Interviewer: Which surface of the target, interleukin-1, does this 68-residue minibinder cover?

The target: MEPQKMNVDLELADLFLHNKQEHQKVESPWCIKIRDINQKTIILVNNRLVATPKNSILPEHIMTLLPNPILDSKKRPVFMGLNNRSHILSCVKSGEDLPRLKLVRGDIMDLYKKNEESMEFTFYIQAKGSEITCCFESAAYPGWFLSTSPESNRPLGLSQRGGSDIILFYFERKMGSSE

The starting binder: SERVEFFLENLGEALRILAGMARKAEKLYRNGKYEESRKLAKMTYELSVIARESMEEEIAEIAEAAAQ

Predicted structure:
């Protein structure tokens, strides 16, 4: 039996509806799994997220996700991090260089509880292409998206639309333990 | 420091994973599964390059923090 695929809009609505209920605090991050539209899975190697063709050798990394409680929920702002809550995905820029993806040491729950805009840690999830695909746009750098290379076994990065990099992903919430 | 401890712990885990992949590639080869072995060896190498780059980046950041 194939896993049930959820409509991205329905999953996103549930995420932000639950979080918006009066002073209800999220006790733990959601666990999520993403794959690019070429079905490359995400694995973790030495604190680098890497997109790789599906294989039976390395487990897909289950990521953590929390809503950004400050920014406009209609735009679906989220924080994303590693399963063990040791690092948070961040979009950073050094001087005149292009924005890039960086894993910053920190607990995603602490970020959530700070109640700050935290733009460098925020992605907007946008349903794109189909009901079951989405993109993750950097809040700090509009027009830059979480991306994978068309080549196998390359790190996740940030890319603009229209190039060779892949910005569309399948999104799936995992119920249960973040382990 | 806690930063150095996390670095060493993450590096150790990465090396454990890479070593396991190399051992599995060797086992595949011995069992006559040459194409599967070759693919796994190539993947192991590609991931080892990524791990090295991540290690170099973290070492540089630790050095910068110590210099402040």
């Amino acid at each position: 039996m194939e896993p049930q695929k959820m409509n991205v809009d329905l999953e996103l609505a549930d995420l932000f509806l639950h979080n918006k209920q009066e002073h209800q605090k999220v006790e733990s991050p959601w666990c999520i799994k993403i794959r690019d539209i070429n079905q490359k899975t995400i694995i973790l190697v030495n604190n680098r997220l890497v997109a790789t063709p599906k294989n039976s050798i390395l487990p897909e990394h289950i990521m953590t996700l929390l809503p950004n409680p400050i920014l406009d929920s209609k735009k679906r702002p989220v924080f994303m991090g590693l399963n063990n809550r040791s690092h948070i995905l961040s979009c950073v820029k050094s001087g005149e260089d292009l924005p890039r993806l960086k894993l910053v040491r920190g607990d995603i729950m602490d970020l959530y509880k700070k109640n700050e805009e935290s733009m460098e840690f925020t992605f907007y999830i946008q349903a794109k292409g189909s009901e079951i695909t989405c993109c993750f746009e950097s809040a700090a750098y509009p027009g830059w998206f979480l991306s994978t290379s068309p080549e196998s076994n390359r790190p996740l990065g940030l890319s603009q639309r229209g190039g060779s990099d892949i910005i569309l992903f399948y999104f799936e919430r995992k119920m249960g333990s973040s382990e | 420091s806690e930063r150095v401890e996390f670095f060493l712990e993450n590096l150790g885990e990465a090396l454990r994973i890479l070593a396991g992949m190399a051992r599995k590639a060797e086992k595949l080869y011995r069992n006559g599964k040459y194409e599967e072995s070759r693919k796994l060896a190539k993947m192991t190498y590609e991931l080892s390059v990524i791990a090295r780059e991540s290690m170099e980046e973290e070492i540089a950041e630790i050095a910068e923090a110590a210099a402040q």

Designer: Its two helices lie across several strands and their adjoining loops. There the target offers a hydrophobic patch of I43, V45, V50, L58 and P155, the polar N46 and N153, and the positively charged R48, R100, K102 and R105. All structures and binding effects here are computed, not measured, and may be mistaken.

Interviewer: Does M43I, in helix 2, make a stronger or a weaker binder?

Designer: A weaker one, by prediction. Binder M43 grazes target I43, T52, L58 and N153. The mutant cannot be placed reliably, so it is only a guess that branched isoleucine fits less well than flexible methionine.

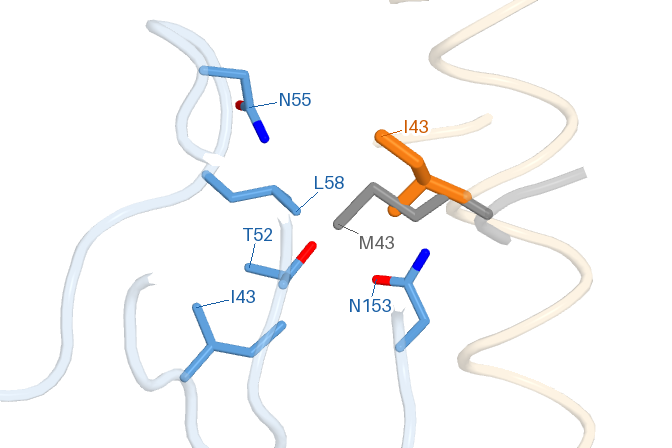
M43I, with the old side chain gray, the new one orange, and target I43, T52, N55, L58 and N153 blue. Dashes in these pictures mark polar contacts in a single prediction; the text follows the consensus of the predictions, so the two can differ.

Interviewer: Is F6Y, in helix 1, expected to increase affinity?

Designer: No; little change is expected. Either ring rests against target R105. Tyrosine also reaches target H87, while binder R3 stops packing against R105, perhaps an even trade.

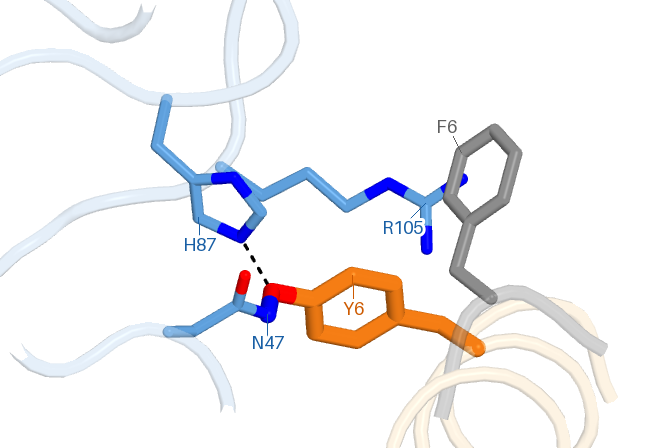
F6Y beside target N47, H87 and R105.

Interviewer: Characterise the effect of L11R/L47T, one mutation in each helix.

Designer: Very unfavourable: predicted binding suffers greatly. Binder L11 only brushes target N46, whereas L47 sits against target I43 and V45. The mutant has no dependable modelled position. A small, polar threonine probably covers that hydrophobic patch poorly, though the arginine may share the blame.

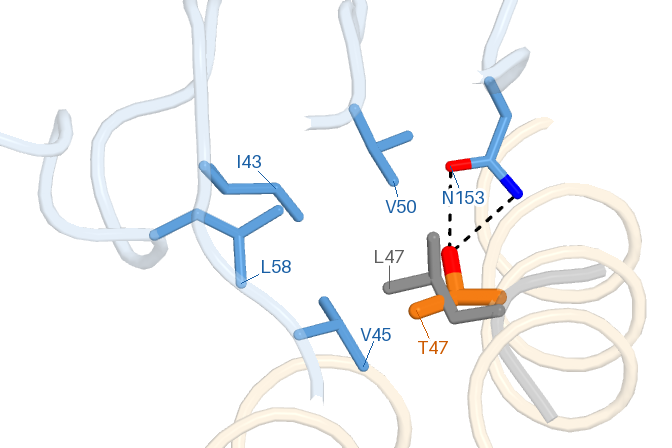
L47T among target I43, V45, V50 and L58.

Interviewer: Is K24W/E46H stronger or weaker than the parent sequence?

Designer: Far weaker, as modelled. K24 in helix 1 skims target I57, and E46 in helix 2 hydrogen-bonds to target N153. Added bulk or loss of that bond could matter, but the mutant's placement is too uncertain to tell.

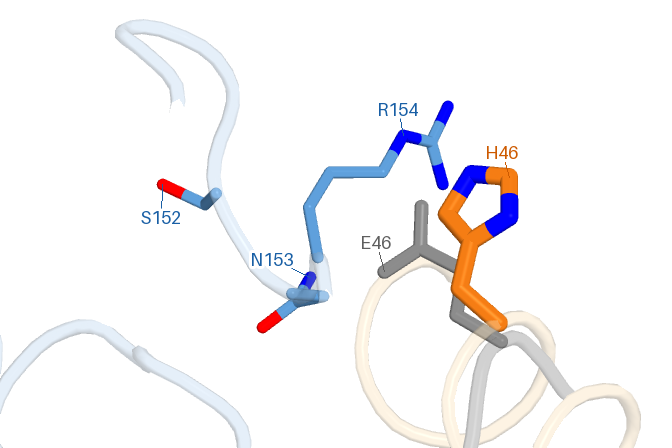
E46H beside target S152, N153 and R154.

Interviewer: Should M55S, in helix 2, raise affinity?

Designer: Yes, a large increase is expected. Methionine hardly meets target N46, while serine hydrogen-bonds to it. The backbone of binder L11 also bonds to N46, and F6 gains contact with target H87. A small hydroxyl seems to suit this polar loop better than a long hydrophobic chain. This mutant becomes the parent sequence.

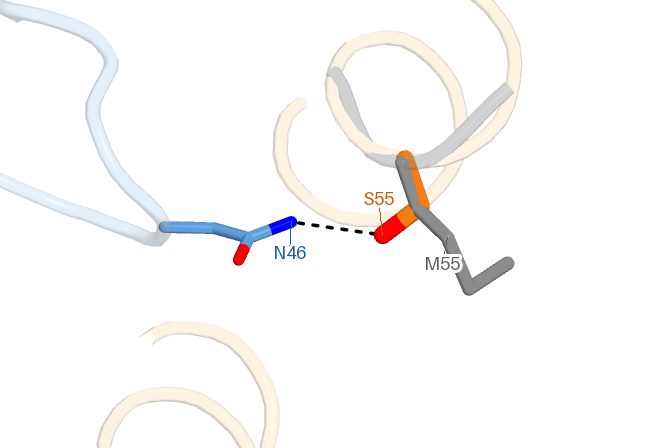
M55S beside target N46.

Interviewer: What does R3Q/I50H do to binding?

Designer: Predicted binding suffers badly. Position 3, in helix 1, only grazes target R105 either way. In helix 2, histidine keeps isoleucine's contacts with target R48, V50 and P155 but loses R154, and binder E57 loses its salt bridge to target R100. A polar ring may suit this partly hydrophobic site poorly, although the mutations are not separated.

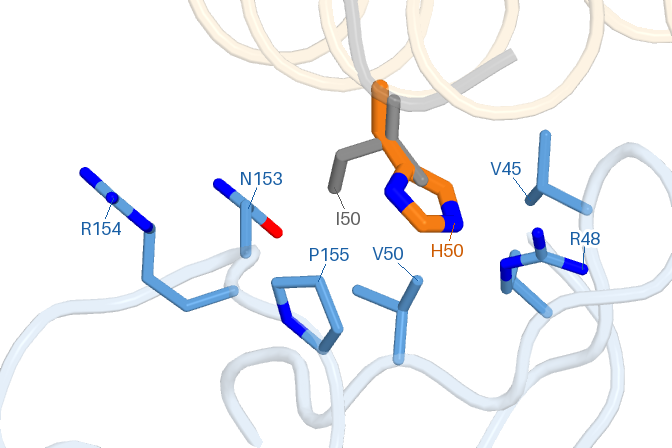
I50H among target R48, V50, R154 and P155.

Interviewer: Which describes E61M, late in helix 2: stronger or weaker?

Designer: Weaker, in the prediction. Glutamate forms a salt bridge with target K102, whereas uncharged methionine finds no lasting partner. Binder E57 also loses target R100. Charge pairing appears useful here.

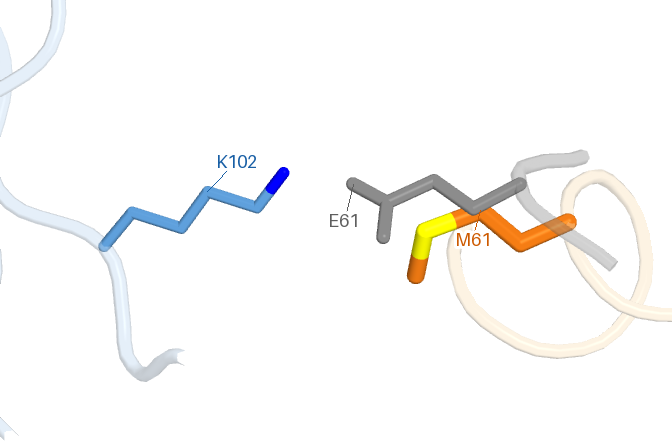
E61M beside target K102.

Interviewer: Would E2W, at the start of helix 1, increase affinity?

Designer: No; it is expected to stay about level. Glutamate has no stable contact, and tryptophan leans on target R105. The bridge from binder E57 to target R100 disappears again, so that loss does not always bring a penalty.

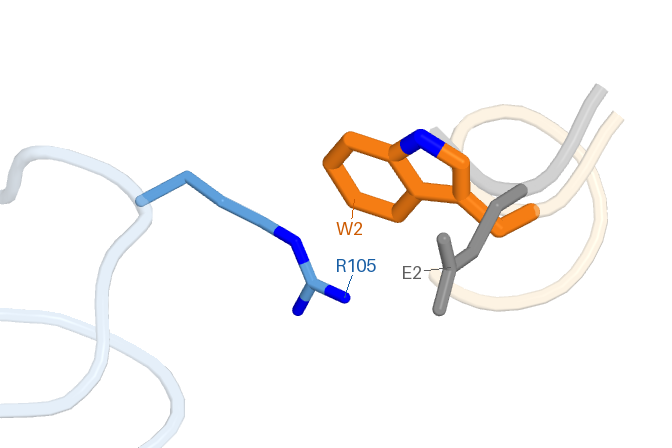
E2W beside target R105.

Interviewer: How would you characterise E46N?

Designer: Unfavourable: computed binding declines. Binder E46 lies against target N153 and hydrogen-bonds to it, while the shorter asparagine scarcely reaches S152 and N153. Helix 1 gains contacts with target I57 and L58, but binder E57 loses its bridge to target R48. Glutamate's reach or charge probably matters.

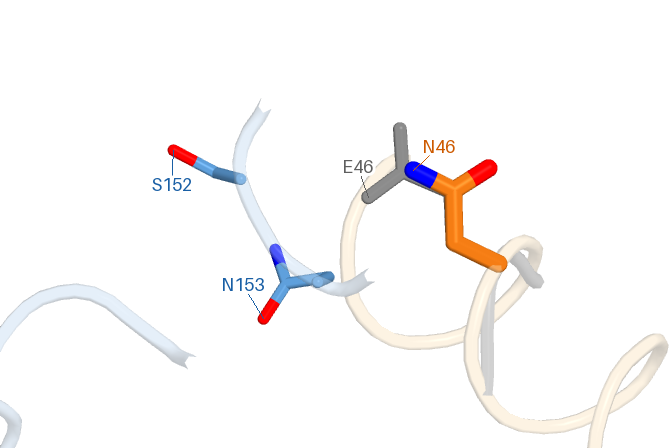
E46N beside target S152 and N153.

Interviewer: Is R3M/L47F a stronger binder or a weaker one?

Designer: A weaker one is predicted. Methionine sits closer against target R105 than arginine does, and phenylalanine adds target V50, L58 and N153 to leucine's I43 and V45. Binder N10 gains hydrogen bonds too, yet F6, E46 and I50 each lose some packing. The ring may crowd its neighbours, but the contacts do not clearly explain the decline.

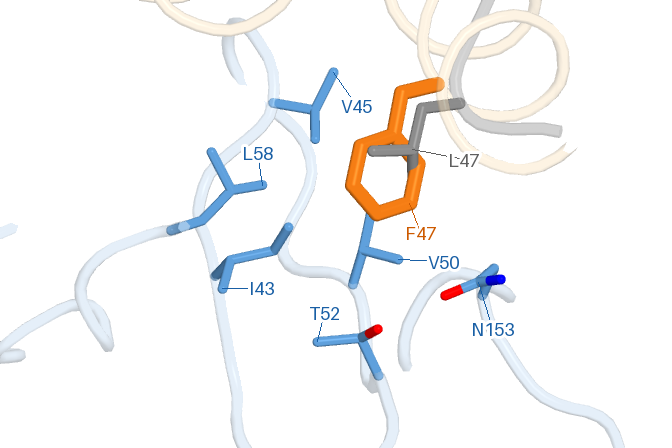
L47F among target I43, V45, V50, L58 and N153.

Interviewer: Is E2R/E58Q expected to increase affinity?

Designer: Yes, an increase is expected. Neither glutamate holds a steady contact in the parent sequence. R2 merely brushes target R105, while Q58, in helix 2, hydrogen-bonds to the backbone of target N46, although binder A51 loses packing there. Glutamine can donate a hydrogen bond where glutamate cannot, a plausible but unisolated contribution. Both mutations carry forward.

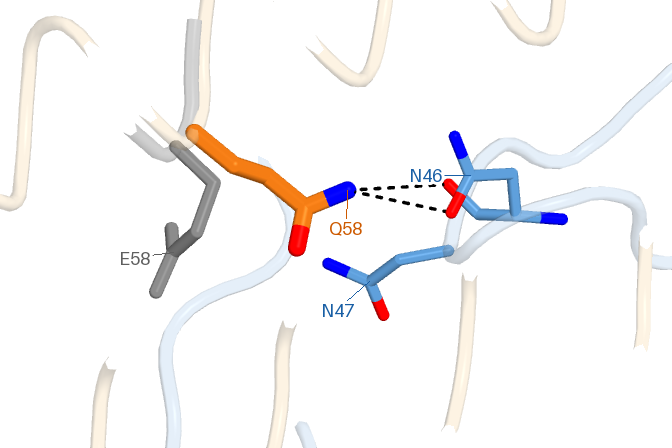
E58Q beside target N46 and N47.

Interviewer: Characterise the effect of L47S.

Designer: Strongly unfavourable: modelled binding falls sharply. Binder L47 contacts target I43, V45 and N153, and no trustworthy arrangement emerges with serine. Together with the threonine and phenylalanine mutants, this suggests a need for a hydrophobic side chain of about leucine's size.

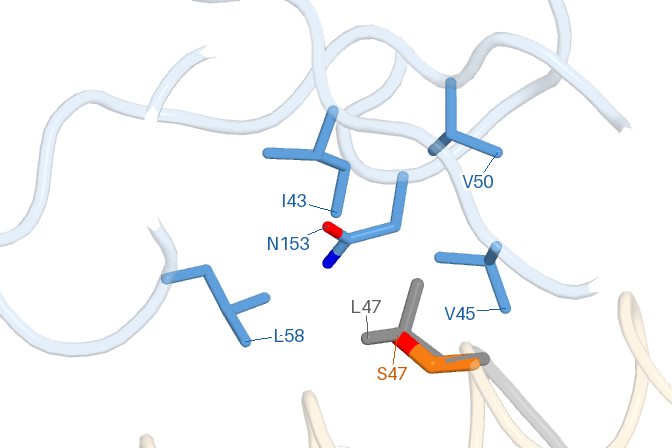
L47S among target I43, V45 and N153.

Interviewer: Stronger or weaker with I17M/A51N?

Designer: Stronger, by prediction. In helix 1, isoleucine only skims target L58, whereas methionine settles against both L58 and V45. In helix 2, asparagine keeps alanine's backbone hydrogen bond to target N46 and adds a side-chain bond and packing. Binder E53 also pairs with target R48, while L47 loses target I43. Either mutation could be responsible, and both join the parent sequence.

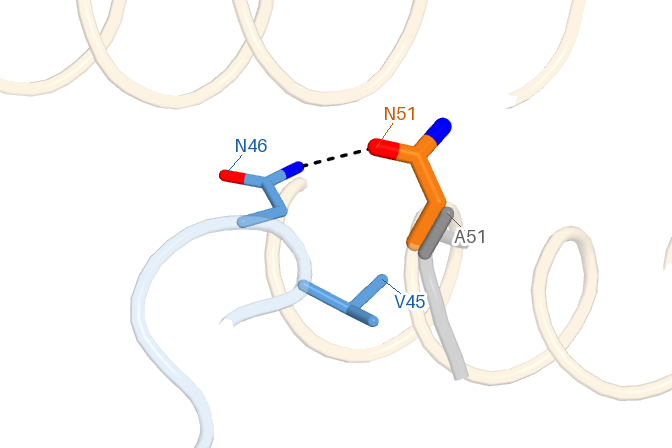
A51N beside target V45 and N46.

Interviewer: Should N51G/E57H, both in helix 2, raise affinity?

Designer: No; a decrease is expected. Glycine retains only the backbone bond to target N46, and histidine gives up glutamate's salt bridges to target R48 and R100. Binder E53 loses R48 as well. Any of these losses could count, as could glycine's tendency to loosen helices.

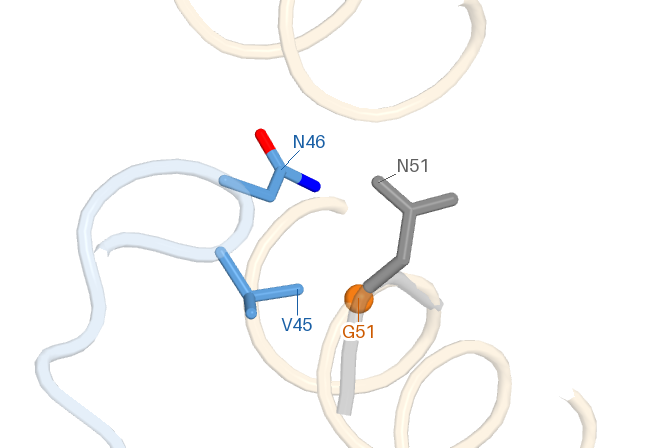
N51G beside target V45 and N46.

Interviewer: What is the effect of I50M?

Designer: Very unfavourable for predicted binding. Methionine keeps target R48, V50 and P155 but exchanges V45 for R154. Binder L47 also leaves V45, and N51 loses packing against target N46. A compact, branched side chain may seat this helix better.

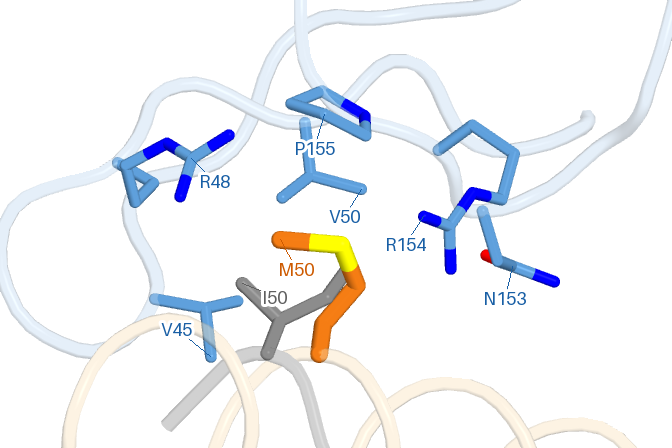
I50M among target V45, R48, V50, R154 and P155.

Interviewer: Is K24L/I50V stronger or weaker than the parent sequence?

Designer: Neither; it is predicted to bind about equally. Leucine meets target I57 as lysine does, and valine preserves isoleucine's contacts with target V45, R48, V50 and P155. That fits a preference for hydrophobic branching near the backbone at binder position 50. The parent sequence stays.

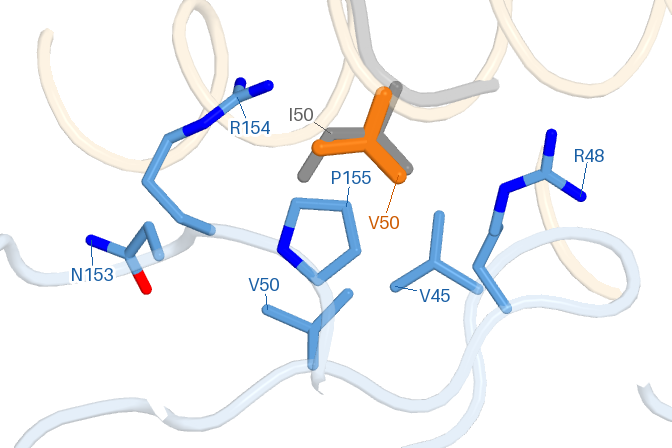
I50V among target V45, R48, V50 and P155.

Interviewer: Which design is best overall?

Designer: The one carrying E2R/I17M/A51N/M55S/E58Q. It is predicted to bind far better than the start, with a confidently modelled interface.

Its sequence: SRRVEFFLENLGEALRMLAGMARKAEKLYRNGKYEESRKLAKMTYELSVINRESSEEQIAEIAEAAAQ

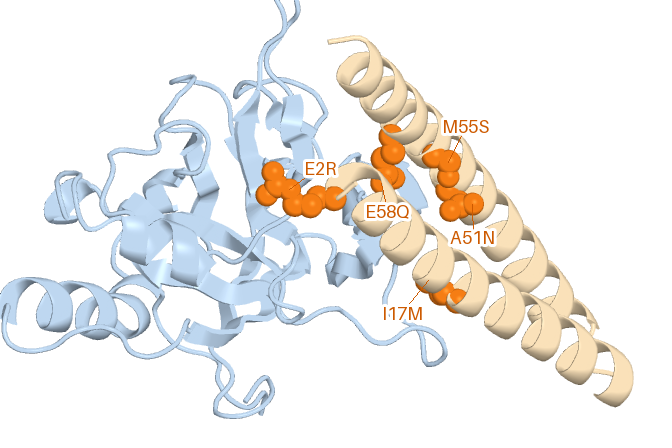
The whole complex, with the target pale blue, the binder pale orange, and side chains that differ from the start as orange spheres.

Interviewer: What does this target want from a binder?

Designer: The predictions favor closely fitted hydrophobic side chains over the patch around target V45: leucine at binder position 47, isoleucine or valine at 50, and methionine at 43. Around target N46 they favor hydrogen-bonding partners, most clearly binder S55. N51 and Q58 fit that pattern, and M17 extends the hydrophobic cover, though each arrives with a second mutation. They also favor glutamates on the binder: E46 facing target N153, E61 facing K102, and probably E57 facing R48 and R100.

They disfavor small polar residues at binder position 47, methionine at 50, isoleucine at 43 and removal of those glutamates. Paired mutations also cast doubt on rings at 47 and 50. Larger aromatics at binder positions 2 and 6 add contacts without a predicted gain, so fit appears to count for more than extra contact.